# A nanobody against a Tudor domain, change by change

The nanobody covers a surface built mostly from β-strands on the hypervirulence associated protein TUDOR domain-containing protein. This surface offers a glycine-rich turn, exposed aromatic and aliphatic side chains, a small polar loop and some positive charge. All structures and binding outcomes here are computed rather than measured.

Target sequence: MKRGDRVSWIYQGKRTFGVITSIGGKRASIKGPSGGTVTRVGSDDDPIVRIKSESTGNAVLKKRSEVKAAPKRR

Starting nanobody: QVQLQESGGGLVQPGGSLRLSCAASGFTSDDYIMSWVRQAPGEGREWVSSIDSIGGSTYYADSVKGRFTIARDNVKNTLYLLMDSLKSDDTAVYYCARYDVDHGPESWGQGTQVTVSS

Here is the predicted structure of the unmutated complex.
């Protein structure tokens, strides 16, 4: 699983897709649309993945274990 | 879908205090950040403060640090902004915003006016 891979997860009962923008580290941050900073902490076994959502365009932070590989779109 | 309603604004003298409230209703994700954002007349929106649902960490803009305190009541699903030592530069419409970190769109309240005038 690497930068540029397409992944999926479940949000509000619906399968949701995005593209990995970075992987790694025990700590990752994003800036929400209102300017607030979101920080999430993972572990060596389950690092934080930064994702760009296909449906919203917004940044998402998930643990690696919380996402699944998804087929590329052409 | 989260609905947000701000209250507690008003007219206050410099050096005074106010407490703003933001009641949240609707969809209840446990993984969110809530923020206060203000907009003075003729200016863009300025981020003021945020609280992260995970761990309860709080963040403040330098312009309000030491004077403002963000807090939440998880039972009432309500966000507070305690404003002390108010200055005329704090005059603005104050908005509550919520970002669902899991993917969601950002929700905004309609704002509450705070006016600091001698």
């Amino acid at each position: 699983m690497k930068r540029g891979d397409r992944v999926s997860w479940i949000y509000q009962g619906k399968r949701t897709f995005g593209v990995i923008t970075s992987i790694g580290g025990k700590r990752a941050s994003i800036k929400g649309p209102s300017g607030g900073t979101v920080t999430r902490v993972g572990s060596d076994d389950d690092p934080i993945v930064r994702i760009k959502s296909e449906s919203t365009g917004n940044a998402v932070l998930k643990k690696r274990s919380e996402v699944k590989a998804a087929p590329k779109r052409r | 879908q989260v609905q947000l309603q701000e209250s507690g604004g008003g007219l206050v003298q410099p050096g005074g205090s106010l407490r703003l409230s933001c009641a949240a209703s609707g969809f209840t994700s446990d993984d969110y950040i809530m923020s206060w954002v203000r907009q003075a007349p003729g200016e863009g929106r300025e981020w003021v403060s945020s609280i992260d649902s995970i761990g309860g960490s709080t963040y403040y803009a330098d312009s309000v640090k030491g004077r403002f305190t963000i807090a939440r009541d998880n039972v009432k699903n309500t966000l507070y902004l305690l404003m002390d030592s108010l200055k005329s530069d704090d005059t603005a419409v104050y908005y509550c915003a919520r970002y669902d970190v899991d993917h969601g769109p950002e929700s905004w309240g309609q704002g509450t006016q705070v006016t600091v005038s001698s």

Numbering runs sequentially along each chain and does not follow an antibody scheme. The binder's CDR3 lies across target W9, Y11 and the stretch from S55 to A59. Binder D31 in CDR1 and D52 in CDR2 form salt bridges with target R40, while framework residues W47 and W108 meet the target's turn at S34 to G36.

Each trial changes the best design so far, called the reference, and is compared with it. The starting nanobody is the first reference.

## CDR3 and CDR1 along the target's aromatic patch and turn

Trial 1: given H103N/E106M, the variant is expected to fall short of the reference in binding. Both positions are in CDR3. Binder H103 rests against target W9, Y11 and T16 and hydrogen-bonds to S55 and T56, while binder E106 contacts target P33 and the backbone of S34. The variant cannot be placed reliably, so its contacts are unknown, and neither change can be blamed alone.

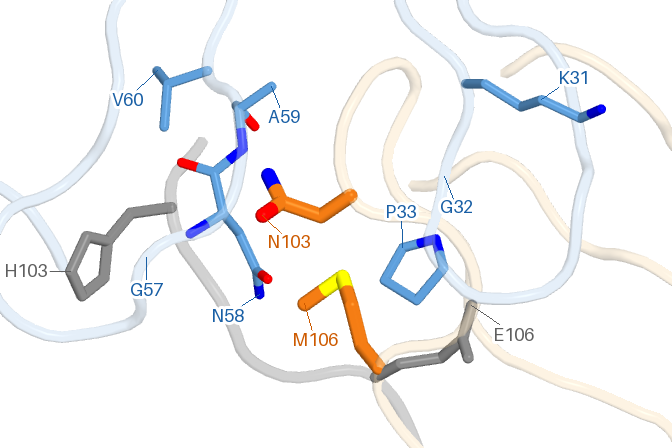
H103N/E106M laid onto the reference pose near target P33, N58 and V60, with old side chains gray, new ones orange and target residues blue. In every panel, a dashed line is a polar contact in that particular model; the description keeps to bonds found in a majority of the models.

Trial 2: D102S/P105S, also in CDR3, is predicted to improve binding greatly. Serine keeps the aspartate's backbone hydrogen bond to target W9 and its contact with Y11, but gives up the salt bridge to K62. Binder position 105 stays peripheral, grazing target T56 instead of Y11 and N58, and binder Y99 loses contact with target G32. These contacts do not explain the gain, though removing proline may let the loop settle more comfortably. Both changes carry forward.

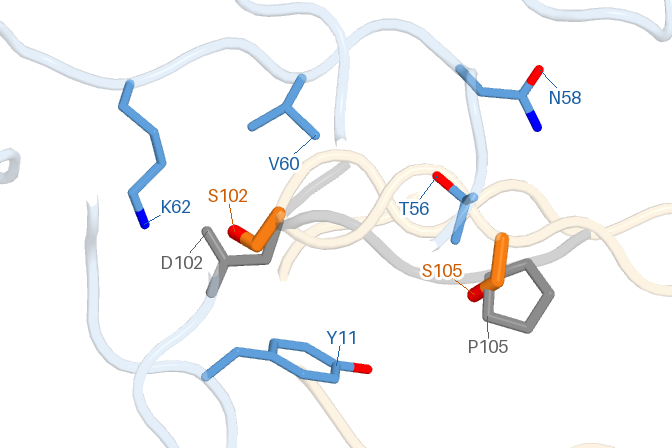
D102S/P105S beside target Y11, T56, N58 and K62.

Trial 3: against the target, the S35H/S102M variant is predicted to perform far worse than the reference. Binder S35 in CDR1 hydrogen-bonds to target S34, and binder S102 sits against target W9 and Y11. Both replacements are larger and may crowd these sites, but there is no dependable model of the complex to confirm that. Both serines stay.

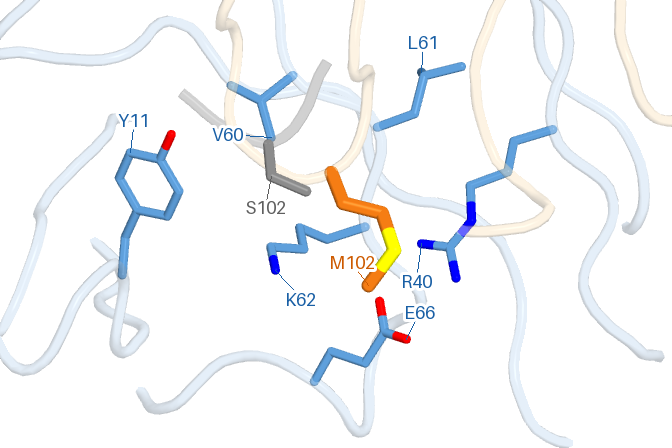
S102M with target Y11, V60, L61 and K62.

Trial 4: H103W/G104S comes out as strongly affinity-lowering in the prediction. In the reference, the backbone of these two CDR3 residues hydrogen-bonds to target S53, T56 and N58, and the histidine also meets Y11 and S55. The variant's placement is uncertain. A bulky indole, or a side chain where glycine has none, could disturb this close backbone approach.

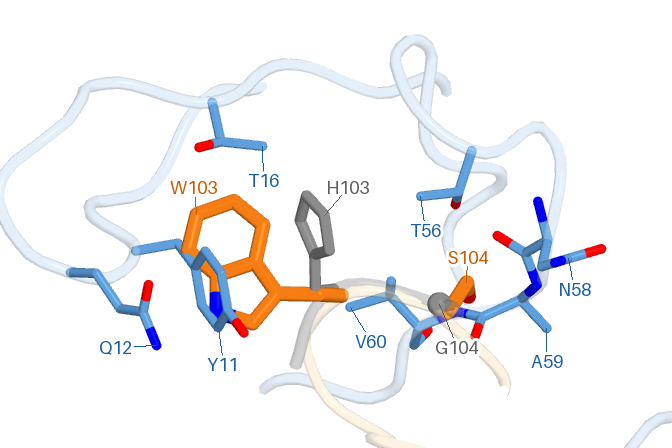
H103W/G104S laid onto the reference pose near target Y11, T16, T56 and N58.

Trial 5: with I33F/H103N, the variant is expected to surpass the reference in binding. In CDR1, F33 covers target G36 and V38 as isoleucine does, and a flat ring plausibly suits the exposed backbone of a glycine. Binder N103 retains the contact with target Y11 and the backbone bonds to S53 and T56, but loses histidine's packing against T56 and its bond to S55. Binder E106 also loses its bond to target S34. The credit cannot be divided, and the pair joins the reference.

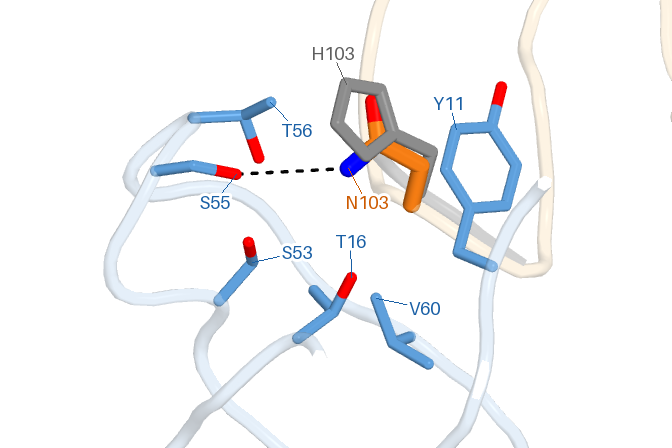
H103N among target Y11, S53, S55 and T56.

Trial 6: Y32L/G104L is predicted to weaken binding sharply. Binder Y32 in CDR1 only brushes target R40, whereas the backbone of binder G104 hydrogen-bonds to target N58. No reliable arrangement emerges for the variant. Leucine may lack the room or backbone freedom that glycine has here, although Y32L could also contribute.

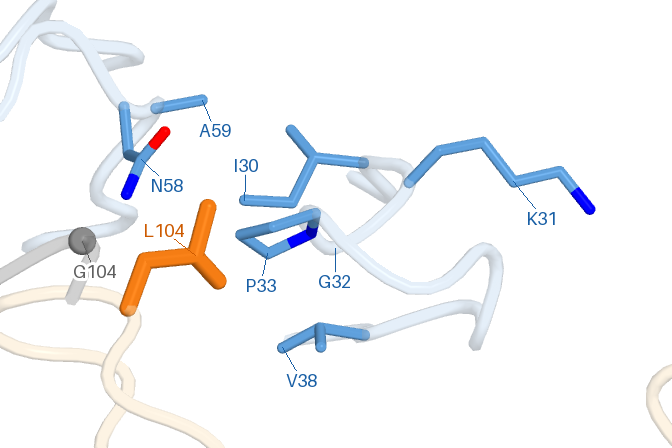
G104L near target I30, P33, N58 and A59.

## Around target R40, V38 and K62

Trial 7: the D31W/S102W variant is modelled as performing far worse against the target than the reference. D31W removes the charge that pairs with target R40. S102W puts the largest side chain in place of a serine that, in this reference, hydrogen-bonds to target K62 as well as meeting W9 and Y11. Lost charge pairing and crowding are both plausible, but the new contacts cannot be established.

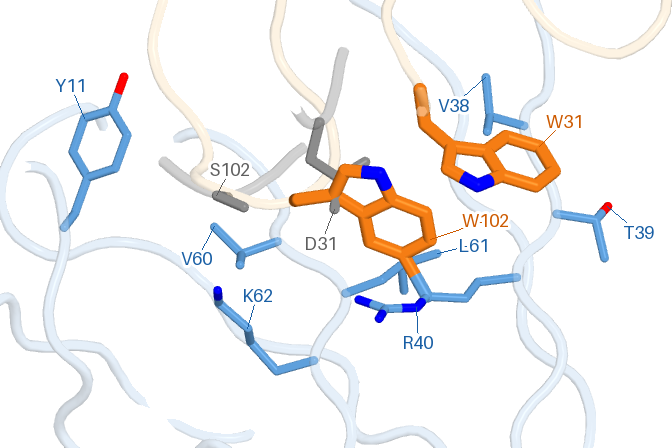
D31W/S102W with target Y11, R40 and K62.

Trial 8: D52A/I54Y, in CDR2, is computed to be affinity-lowering. Alanine loses the salt bridge to target R40 and scarcely reaches V38, while tyrosine keeps isoleucine's contact with R40 and adds V38. Binder F33 shifts from target G36 toward I30 and G32, binder T28 and S35 lose hydrogen bonds, and binder D31 comes near the like charge of target E66. The added packing apparently fails to repay these polar costs.

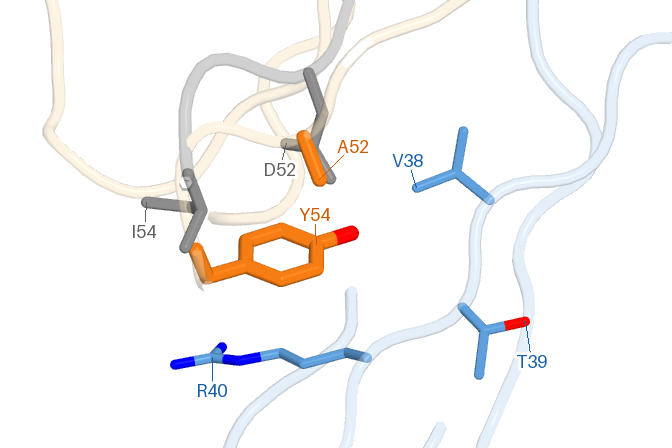
D52A/I54Y beside target V38, T39 and R40.

Trial 9: given F33Y/E106F, binding is expected to fall below that of the reference. Binder Y33 keeps the contacts with target G36 and V38 and adds G32, including a hydrogen bond to its backbone. Binder F106 touches target S34 as well as the P33 that glutamate reaches. Meanwhile, binder F27 and T28 lose their hold on target Q12, so the local gains may come at a cost to the fit elsewhere.

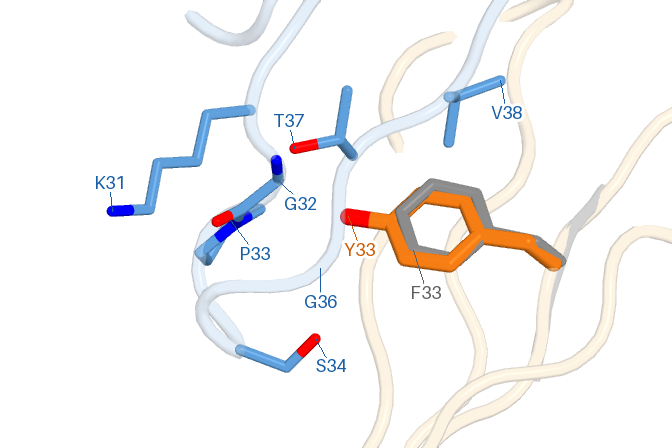
F33Y near target G32, G36 and V38.

Trial 10: S102I alone is predicted to weaken binding greatly. Isoleucine has no hydroxyl to replace the serine's interaction with target K62, and it brings a branched side chain next to target W9 and Y11. The variant has no trustworthy bound structure. Still, this isolates a cost at position 102 and suggests that methionine and tryptophan contribute to the losses in trials 3 and 7.

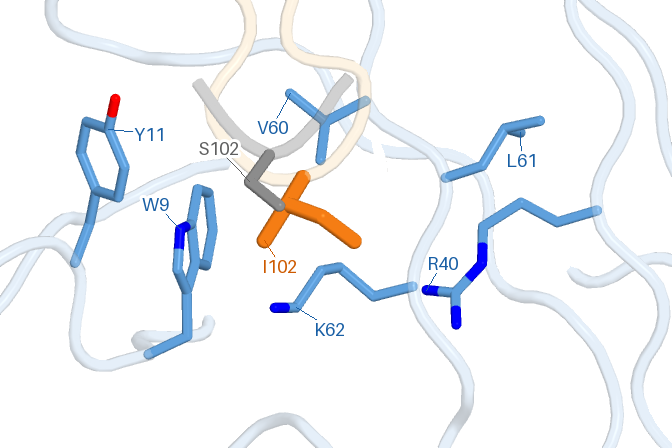
S102I among target W9, Y11, V60 and K62.

## The CDR2 edge and the contacts with target Y11 and the turn

Trial 11: against the target, the G55T variant is predicted to perform better than the reference. Neither glycine nor threonine at this CDR2 position makes a lasting contact with the target, and elsewhere binder F27 loses its contact with target Q12. The contacts do not account for the improvement, and an effect on the shape or stiffness of CDR2 is only a guess. G55T carries forward.

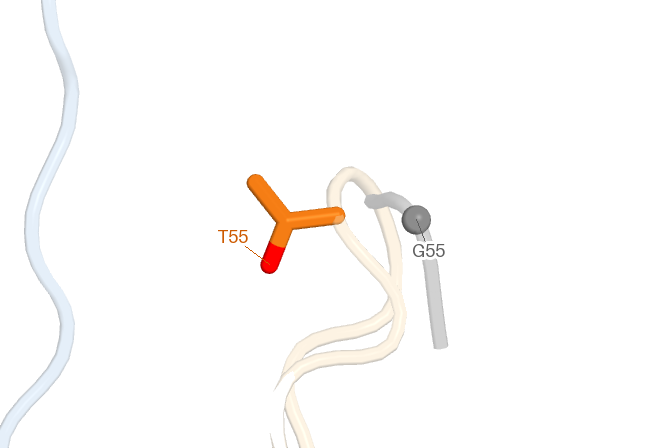
G55T, with no target residue close enough to be drawn.

Trial 12: N103T is predicted to be affinity-lowering. Like asparagine, threonine lies against target Y11 and makes backbone hydrogen bonds to S53 and T56, and binder S29 gains a contact with target Y11. Nothing in these contacts explains the decline. Branching close to the backbone may suit this part of CDR3 less well.

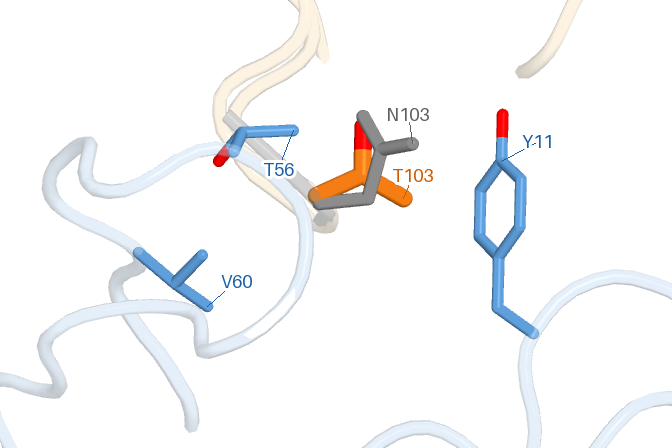
N103T beside target Y11, T56 and V60.

Trial 13: with F33Y alone, the variant is expected to bind less well than the reference. The ring still covers target G36 and V38, and tyrosine adds hydrogen bonds to the backbone of G32 and G36. A hydroxyl must shed water to enter an interface, and the new bonds may not cover that cost. This agrees with trial 9, and phenylalanine stays.

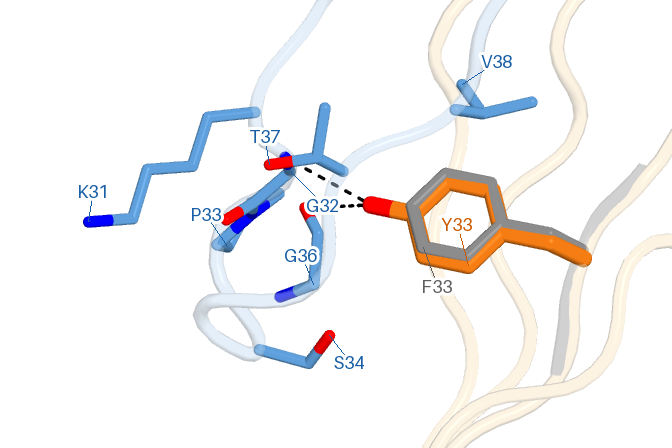
F33Y with target G32, S34, G36 and V38.

## CDR3 across the target's strands

Trial 14: Y99N is predicted to weaken binding severely. Binder Y99 spans target I30, G32, P33 and N58 and hydrogen-bonds to the backbone of A59. Asparagine trades all of this for a bond to target S34. Binder W47 also loses target S34, and binder V101 loses target V38. The long aromatic side chain seems both to fill this site and to help seat its neighbours.

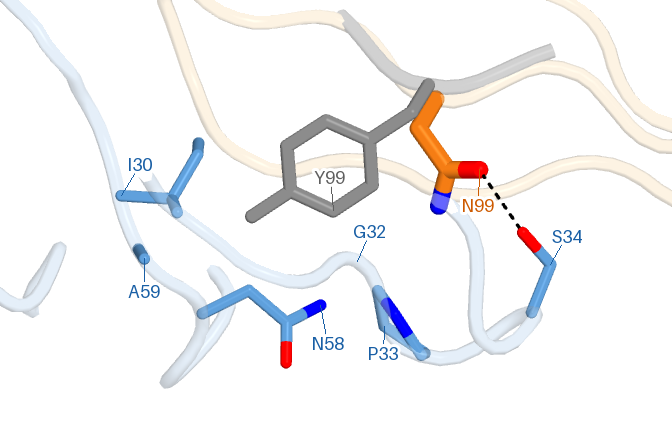
Y99N among target I30, P33, S34, N58 and A59.

Trial 15: the S102D/E106M variant is computed to perform far worse against the target than the reference. Aspartate restores the salt bridge to target K62 and keeps the W9 and Y11 contacts, while methionine touches P33 as glutamate does. The binder gains contacts at target G35 and T37, but loses those of its V37 with target S34 and its Y99 with target I30. The backbone bond between binder V101 and target L61 also goes. This suggests a less favorable seating despite the salt bridge, though either change could cause it.

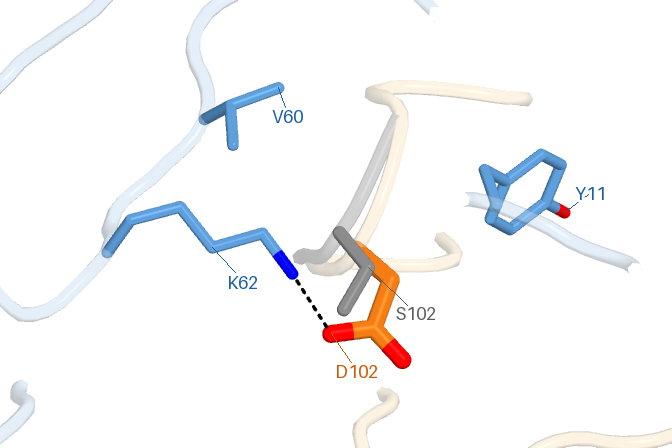
S102D beside target Y11, V60 and K62.

Trial 16: N103F comes out as roughly affinity-preserving in the prediction. The ring keeps the contact with target Y11 and extends over T16, S55 and T56. The backbone bond to target T56 remains, but the one to S53 is lost. Binder F27 regains target Q12, and binder G104 bonds to target T56. Gains and losses appear to cancel, so there seems to be room for a ring here, but the reference keeps N103.

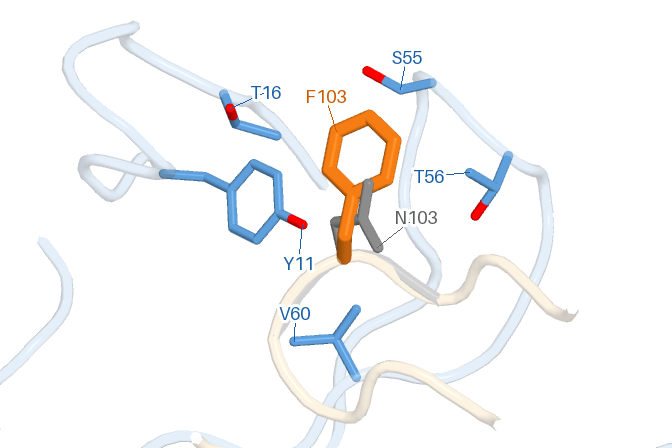
N103F among target Y11, T16, S55 and T56.

Trial 17: given S50D/G104Y, the variant is expected to fall far short of the reference in binding. Binder S50 in CDR2 only skims target G36, and binder G104 makes its backbone bond to target N58. The modelled complex is too uncertain to read new contacts from. A carboxylate with no obvious partner and a large ring in place of glycine are both possible liabilities.

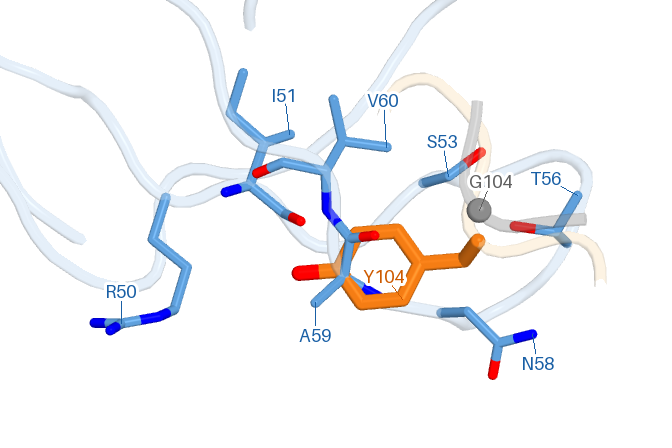
G104Y laid onto the reference pose near target I51, S53, T56 and N58.

Trial 18: D100M/G104L is predicted to weaken binding by a wide margin. Binder D100 both lies against target Y11 and hydrogen-bonds to it, a polar role that methionine is poorly equipped to fill. Leucine again replaces the glycine next to target N58. With no settled placement for the variant, the loss cannot be traced to either site alone.

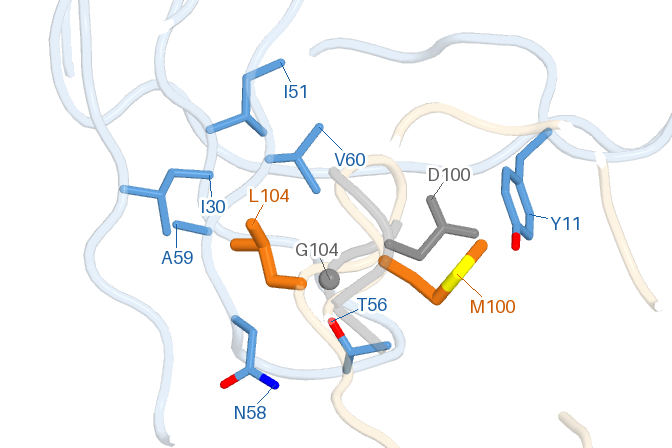
D100M/G104L laid onto the reference pose near target Y11, T56, N58 and V60.

Trial 19: against the target, the V101W variant is expected to perform far worse than the reference. Binder V101 nestles against target V38 and L61 and shares a backbone-to-backbone hydrogen bond with L61. The variant cannot be positioned with confidence. A likely reading is that an indole is too large for a site that valine fills while keeping the two backbones close.

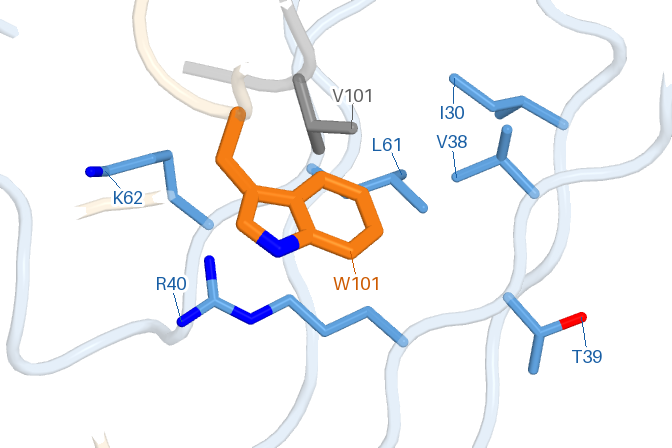
V101W among target I30, V38, R40 and L61.

## The interface as a whole

The best design is the one from trial 11, carrying I33F/G55T/D102S/H103N/P105S. It is predicted to bind far better than the starting nanobody, and its interface is modelled with confidence.

Final sequence: QVQLQESGGGLVQPGGSLRLSCAASGFTSDDYFMSWVRQAPGEGREWVSSIDSITGSTYYADSVKGRFTIARDNVKNTLYLLMDSLKSDDTAVYYCARYDVSNGSESWGQGTQVTVSS

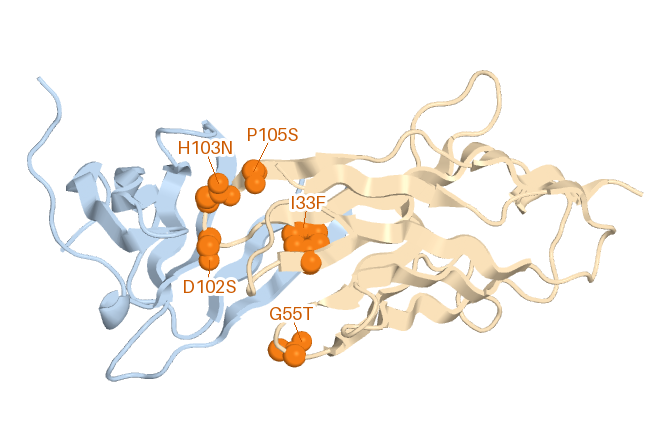
The final complex, with the target pale blue, the binder pale orange and the side chains that differ from the start as orange spheres.

The predictions favor a closely fitted CDR3, with an aromatic Y99 over target I30 to P33, a compact hydrophobic V101 against target V38 and L61, and a small polar S102 beside target Y11 and K62. Single changes at each of these positions bring large predicted losses. Keeping binder D100 and G104 also looks prudent. Every variant that replaces the glycine fares far worse, although each carries a second change. Position 103 is more tolerant, with asparagine and phenylalanine about level and threonine behind.

Outside CDR3, the favored design puts phenylalanine rather than tyrosine at binder position 33, over target G36 and V38. It keeps the acidic D31 and D52 around target R40, though the evidence for them comes from paired changes. Binder S35, V37, W47 and W108 line the target's turn. Binder T55 and S105 make little or no contact, yet G55T alone improves predicted binding, so such loop positions deserve attention.

The predictions argue against a bulky side chain at binder position 101, hydrophobic bulk at 102, trading the ring at 99 for a short polar group and, less directly, any side chain at 104. They favor preserving the close fit of CDR3 over adding a hydrogen bond or salt bridge for its own sake.